Biochemist: This site on the Roseivivax acylphosphatase mixes hydrocarbon side chains with charged and polar ones, across a helix and neighbouring strands. How does a nanobody cover the greasy parts while satisfying the polar groups?

The target is: MAEIAAKVTVRGKVQGVGYRAYVQEKAAGAHVRGWVRNAEDGSVEALLAGEALDIEKVVQEMRGGPSGAQVEDVQSAPASTDEARGCKDLVVRQ

The starting nanobody, numbered sequentially along the chain, is: QVQLVESGGGLVQAEGSLRLSCLVSGDAFQANSKGWYRQAPGKQREFVARILLLWLKEYADSVRGRFTISKDNSKKTLYLQMGSLQPEDTAVYYCRLNYRRDYWGQGTQVTVSS

Co-folded model of the target and the binder:
Amino acid sequence: MAEIAAKVTVRGKVQGVGYRAYVQEKAAGAHVRGWVRNAEDGSVEALLAGEALDIEKVVQEMRGGPSGAQVEDVQSAPASTDEARGCKDLVVRQ
Amino acid sequence: QVQLVESGGGLVQAEGSLRLSCLVSGDAFQANSKGWYRQAPGKQREFVARILLLWLKEYADSVRGRFTISKDNSKKTLYLQMGSLQPEDTAVYYCRLNYRRDYWGQGTQVTVSS
Repeated sequence: MAEIAAKVTVRGKVQGVGYRAYVQEKAAGAHVRGWVRNAEDGSVEALLAGEALDIEKVVQEMRGGPSGAQVEDVQSAPASTDEARGCKDLVVRQ
Repeated sequence: QVQLVESGGGLVQAEGSLRLSCLVSGDAFQANSKGWYRQAPGKQREFVARILLLWLKEYADSVRGRFTISKDNSKKTLYLQMGSLQPEDTAVYYCRLNYRRDYWGQGTQVTVSS
């Protein structure tokens, strides 16, 4: 029942390849809300909030990524659901 | 190829302890989800403990407080420390990974005598 949040960082060839839209699609299908953004160091960062198993499904998809991406590393850490405040779905941030 | 090799099962008296190990081949240890399941004779396989999202530990109510799941990334090994064992814990214990699909070990027998 409890909603949790995870901060996920994805490294590799992951910017400029449709990665954020890919995450939005997978999150919508899994009922996961939060945000995703391109970080200045070249990584993609996502804050995912939802049920643990739903977040797990999204992270598994992120490990593969869209065609054109080359995912080299995926890291996950606990986060507060407060970081997804105001996010009713998965939104792209700057 | 993905291989999961369980070890550490055996015969133990009630209130005893065992530590199960699951050695995982190659890159499959990167799986986000790793866990232990068990199957007693005549029963369906049931969840025991798992790690989700690389860090979130979950336990079945029947083992909470008695069992501890952990992992050692350098040894590519998943562990289940089982304490305060009871005859009802008698089962074959299976290691499971989800790494693009489900992978299961062959199981290790745990028998708890009274």

Structural biologist: All structures and outcomes here are computed, with no experiment behind them. Initially, the binder's CDR1 hydrogen-bonds to target Glu56 and Arg63 on the helix, while CDR2 spans helix and strand. Each mutant is made from, and compared with, the best design so far, the incumbent.

Biochemist: Is Leu53Ile in the binder's CDR2 enhancing, neutral or detrimental?

Structural biologist: Strongly detrimental, by prediction. Leucine rests against target Ile55 and Glu56, with backbone hydrogen bonds to Glu56 and Ser76. Isoleucine yields no reliable complex, perhaps because branching nearer the backbone spoils that fit.

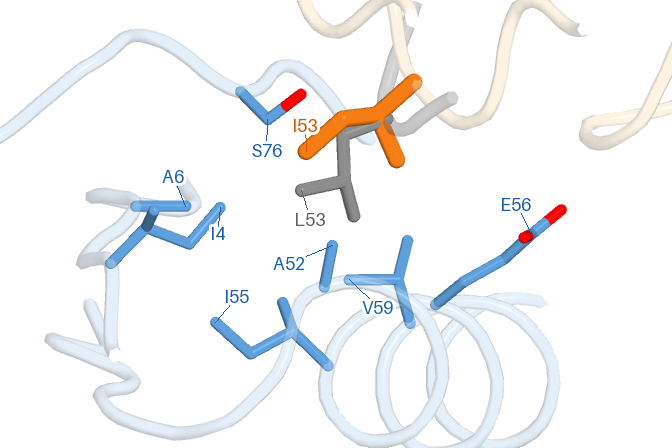
Leu53Ile near target Ile55, Glu56 and Ser76, with the old side chain gray, the new orange and target residues blue. Each close-up shows one of several predicted models, with close polar atoms joined by dashes; the text counts only contacts that most of the models share.

Biochemist: Should I worry about Gln30Ser, Leu56Tyr and Asp102Glu together?

Structural biologist: No, predicted binding is about unchanged. Tyrosine in CDR2 covers target Ile4 and Ala52, which leucine only brushes, without a net gain. Position 30 still grazes target Arg63, and 102 has no lasting contact.

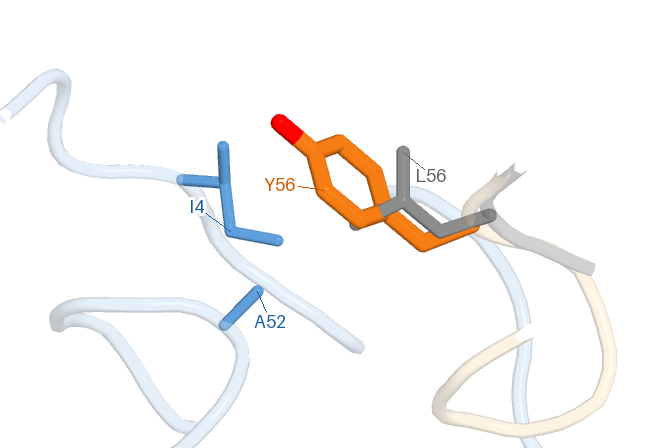
Leu56Tyr beside target Ile4 and Ala52.

Biochemist: Does Leu52Glu in CDR2 disrupt association?

Structural biologist: Yes, severely, in the prediction. Leucine lies against the target's Leu53; with glutamate, no convincing arrangement emerges. A carboxylate probably suits neither that hydrocarbon nor the nearby target Glu56.

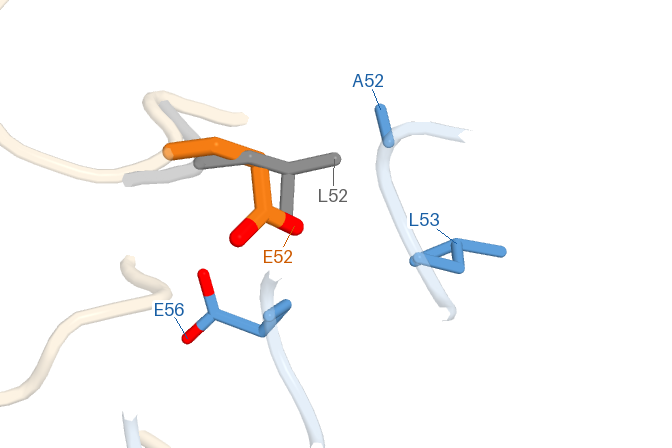
Leu52Glu laid onto the earlier pose, with target Ala52, Leu53 and Glu56.

Biochemist: How would you classify Trp55Leu, also in CDR2?

Structural biologist: As a large predicted loss. Tryptophan covers target Ser76, Ala77 and Pro78 and hydrogen-bonds to Ser76. Leucine has less surface and no side-chain donor, which may explain why the placement becomes uncertain.

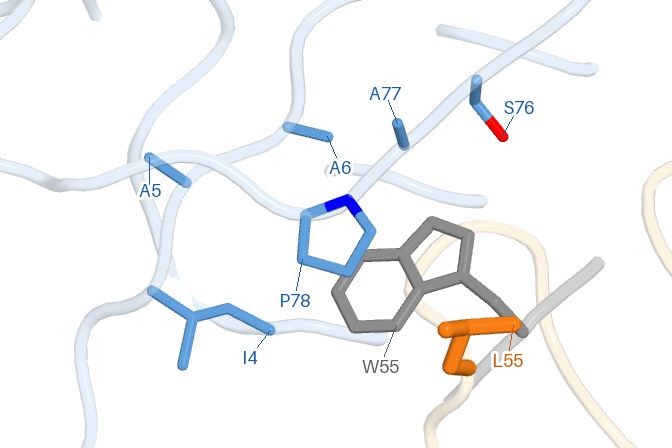
Trp55Leu near target Ser76, Ala77 and Pro78.

Biochemist: Is Leu56Phe a concern?

Structural biologist: No, it seems to leave computed binding alone. The ring settles against target Ile4 and Ala52 and neighbouring contacts grow, but binder Ser33 loses its backbone hydrogen bond to target Glu56. These changes may cancel.

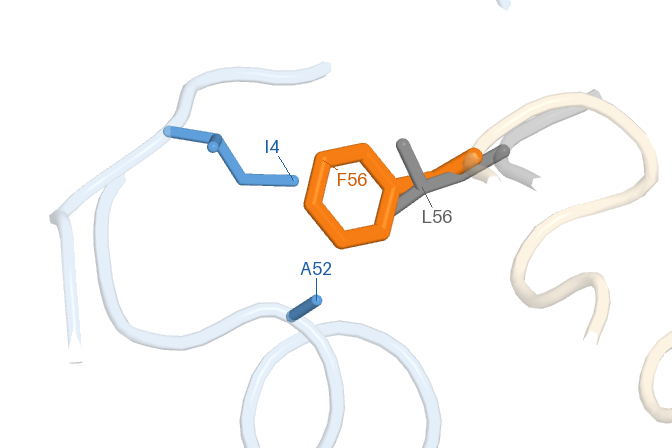
Leu56Phe beside target Ile4 and Ala52.

Biochemist: Do Asn32Thr, Leu52Tyr and Leu53Phe together disturb association?

Structural biologist: Yes, it is predicted to suffer greatly, with no dependable pose. Asparagine's hydrogen bond to target Arg63 and both leucines' helix contacts are altered at once. The rings may crowd the helix, but blame cannot be assigned.

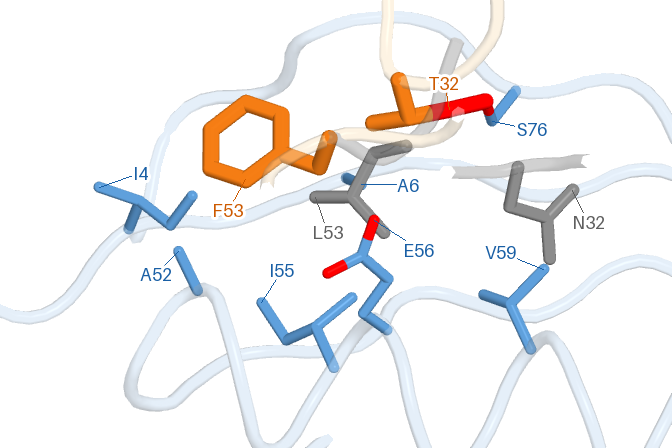
Leu53Phe and Asn32Thr, with target Ile55, Glu56 and Val59.

Biochemist: Where do Leu52Tyr, Leu56Phe and Arg100Phe fall?

Structural biologist: Far below the incumbent in predicted affinity, and without a trustworthy complex. Leu56Phe is tolerated alone, so suspicion falls on tyrosine facing target Leu53, or on replacing the CDR3 arginine that skims target Gln60.

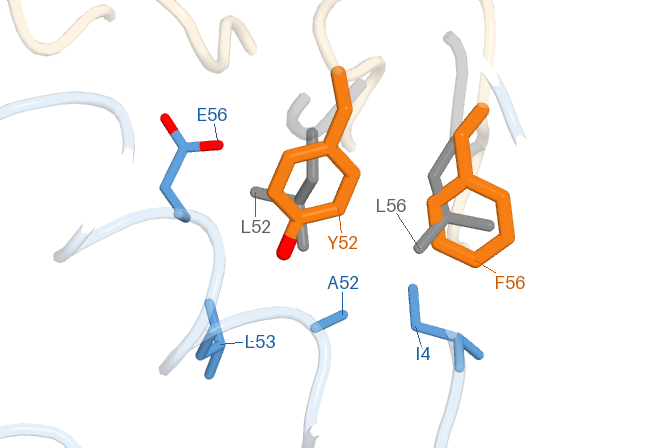
Leu52Tyr and Leu56Phe laid onto the earlier pose, with target Ile4, Ala52, Leu53 and Glu56.

Biochemist: Need I worry about Ser33Lys in CDR1?

Structural biologist: No, expected binding stays about level. A backbone hydrogen bond to target Glu56 gives way to lysine lying against that residue. Opposite charges bring no evident reward here.

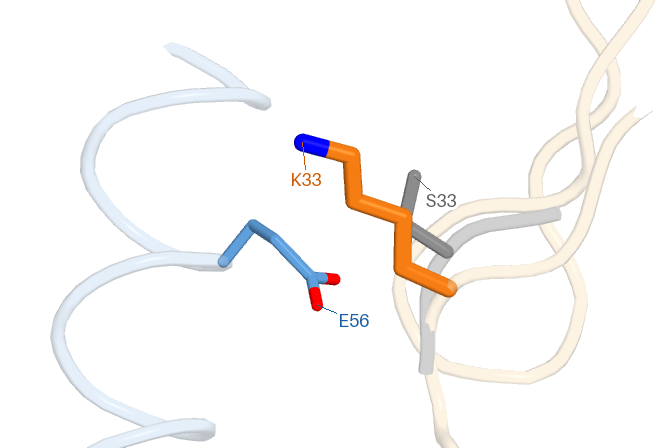
Ser33Lys beside target Glu56.

Biochemist: Does Leu54Asp in CDR2 disrupt association?

Structural biologist: No, it is predicted to promote it, and this becomes the incumbent. Leucine only grazes target Arg63, Val74 and Ser76, and aspartate holds no lasting contact. Binder Trp55 gains target Ala6, but does so in neutral mutants too, so the contacts leave the improvement unexplained.

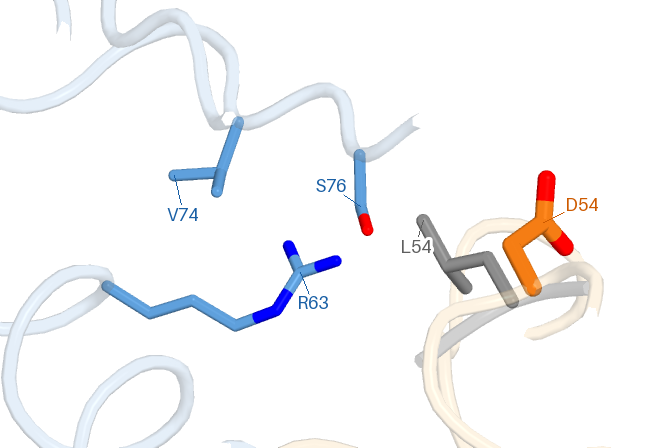
Leu54Asp near target Arg63, Val74 and Ser76.

Biochemist: With Asp54 in place, how do you classify Asn32Arg, Trp55Phe and Asn98Lys?

Structural biologist: Detrimental, by prediction. Arginine bonds to the target's Val74 backbone but brings positive charge close to its Arg63. Phenylalanine keeps most strand contacts, losing target Ile4 and the Ser76 hydrogen bond, while lysine in CDR3 forfeits the bond to target Gln60. Any could contribute.

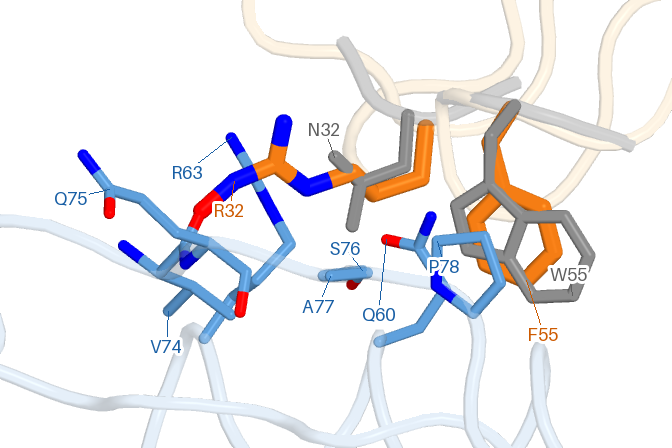
Trp55Phe and Asn32Arg, with target Arg63, Val74, Ser76 and Pro78.

Biochemist: Is Arg50Asp in CDR2 cause for concern?

Structural biologist: Yes, binding is predicted to worsen. Arginine's light touch on target Leu53 disappears. So small a contact explains little; reversing the charge near a helix carrying acidic residues might also matter.

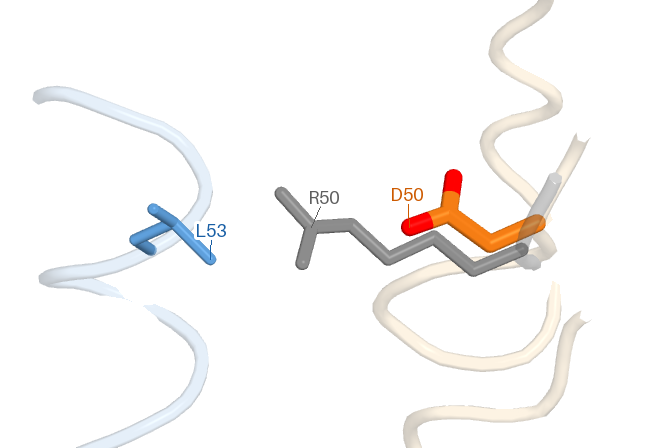
Arg50Asp near target Leu53.

Biochemist: Does Asn98Tyr disturb association?

Structural biologist: No, modelled association is essentially unaffected. A hydrogen bond to target Gln60 becomes a glancing contact, suggesting that bond is dispensable.

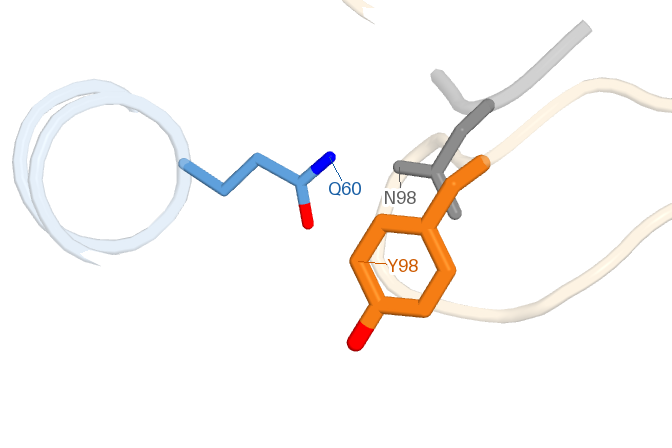
Asn98Tyr beside target Gln60.

Biochemist: What is the verdict on Asn32Ser, Leu52Ile and Leu53Asp?

Structural biologist: A steep predicted decline, with no credible placement. Aspartate puts negative charge where leucine meets target Ile55 and Glu56, a plausible cause. However, the contacts with target Arg63 and Leu53 are altered too.

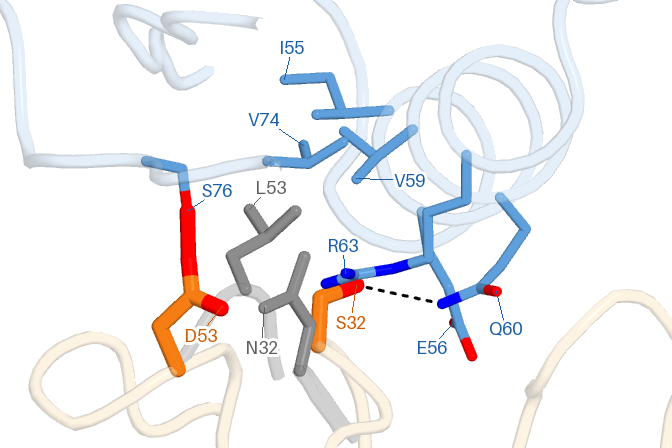
Leu53Asp and Asn32Ser, with target Ile55, Glu56 and Arg63.

Biochemist: Should Ala31Ser, Leu56Tyr and Asn98Tyr worry me?

Structural biologist: No, they should enhance predicted binding, and all three enter the incumbent. Binder Ser31 gains a backbone hydrogen bond to target Gln60, Tyr56 covers target Ile4 and Ala52, and binder Leu52 also reaches Ala52. Binder positions 98 and 30 lose their bonds to target Gln60 and Arg63, respectively. Both tyrosines have appeared in neutral mutants, but serine is never isolated, so the credit stays with the combination.

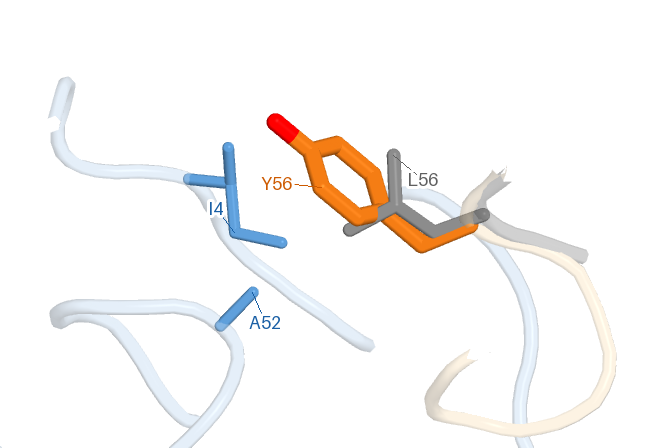
Leu56Tyr against target Ile4 and Ala52.

Biochemist: Do Gln30Tyr, Ser33Lys and Trp55His disrupt association?

Structural biologist: Yes, the predicted loss is large and the pose unresolved. At stake are a faint contact with target Arg63, a hydrogen bond to its Glu56, and tryptophan's strand coverage. Lysine is tolerated alone in the starting design, so the smaller histidine ring is a reasonable but unproven suspect.

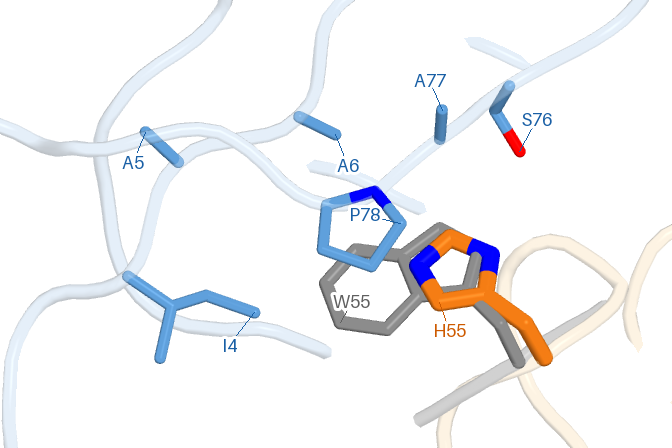
Trp55His near target Ala6, Ser76, Ala77 and Pro78.

Biochemist: Is Leu53Asn enhancing, neutral or detrimental?

Structural biologist: Very detrimental to computed binding, leaving no reliable complex. Leucine here touches target Ile55, Glu56 and Val59. Asparagine branches similarly but is polar, so, taken with isoleucine, this suggests that both shape and hydrophobicity count.

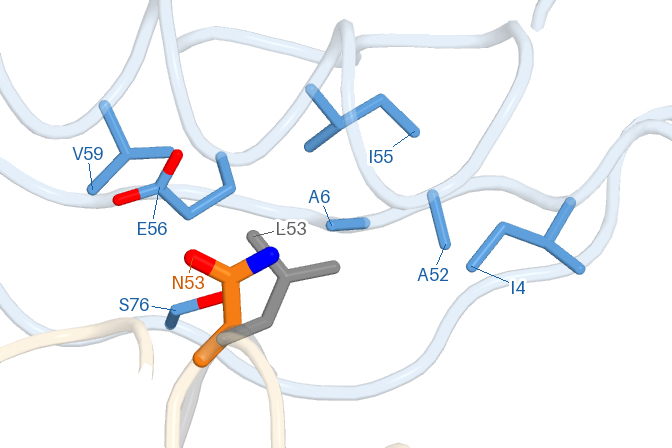
Leu53Asn near target Ile55, Glu56 and Val59.

Biochemist: Should I worry about Asn32Thr by itself?

Structural biologist: No, predicted binding improves greatly, making this the incumbent. Asparagine in this background merely brushes target Glu56 and Gln60, whereas threonine hydrogen-bonds to both. Binder Gln30 also regains its backbone bond to target Arg63. A compact hydroxyl side chain, able to donate and accept, apparently suits this spot, a benefit invisible in the earlier triple mutant.

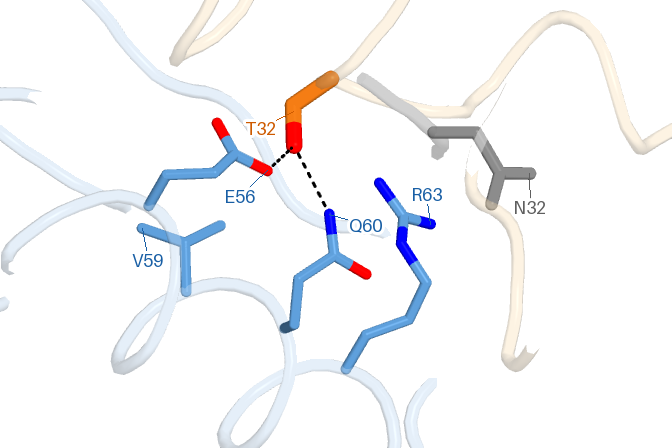
Asn32Thr with the old binder laid onto the new pose, near target Glu56, Gln60 and Arg63.

Biochemist: Do Ser31Gly, Leu53Phe and Trp55Leu disrupt association?

Structural biologist: Yes, heavily, by prediction, with no convincing pose. Serine only skims target Arg63 here, but the other replacements alter the contacts with target Ile55 and Glu56 and with the strands. Trp55Leu is damaging alone in the starting design and may suffice.

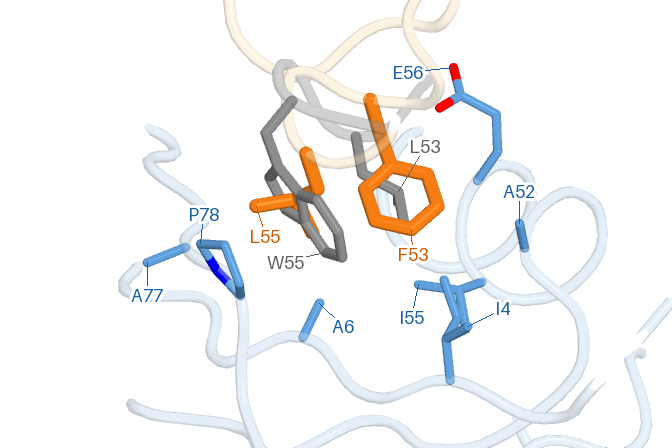
Leu53Phe and Trp55Leu, with target Ile55, Glu56, Ala77 and Pro78.

Biochemist: Which design comes out best overall?

Structural biologist: The one carrying Ala31Ser, Asn32Thr, Leu54Asp, Leu56Tyr and Asn98Tyr. Its interface is confidently modelled, and its predicted binding is far better than the start's.

Its sequence is: QVQLVESGGGLVQAEGSLRLSCLVSGDAFQSTSKGWYRQAPGKQREFVARILLDWYKEYADSVRGRFTISKDNSKKTLYLQMGSLQPEDTAVYYCRLYYRRDYWGQGTQVTVSS

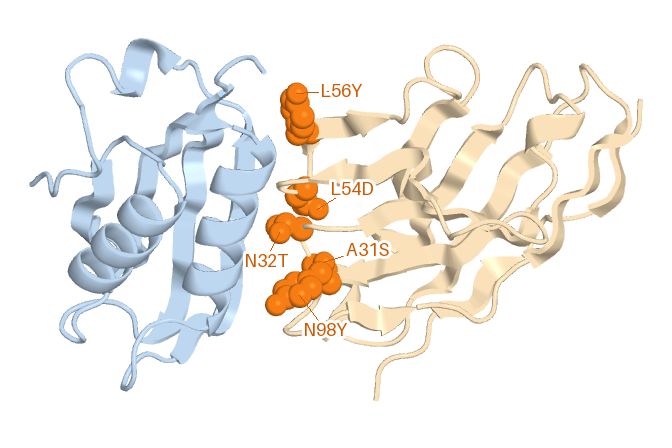
The final complex, target pale blue and binder pale orange, with side chains that differ from the start as orange spheres.

Biochemist: What does this target want from a binder?

Structural biologist: The predictions favor a hydrophobic CDR2 core: Leu52 against target Ala52 and Leu53, binder Leu53 against target Ile55 and Glu56, and Trp55 across the strands, hydrogen-bonded to target Ser76. Every mutant altering one of these three fares worse, though several carry other replacements too.

Beside that core, they favor threonine at binder position 32, bonding to target Glu56 and Gln60, along with Asp54 and the original Arg50. Ser31, Tyr56 and Tyr98 help as a set, while positions 33, 56 and 98 tolerate some variation. The things to avoid are acid at binder positions 50 or 52, polarity or branching next to the backbone at 53, a smaller side chain at 55 and, more tentatively, positive charge beside target Arg63.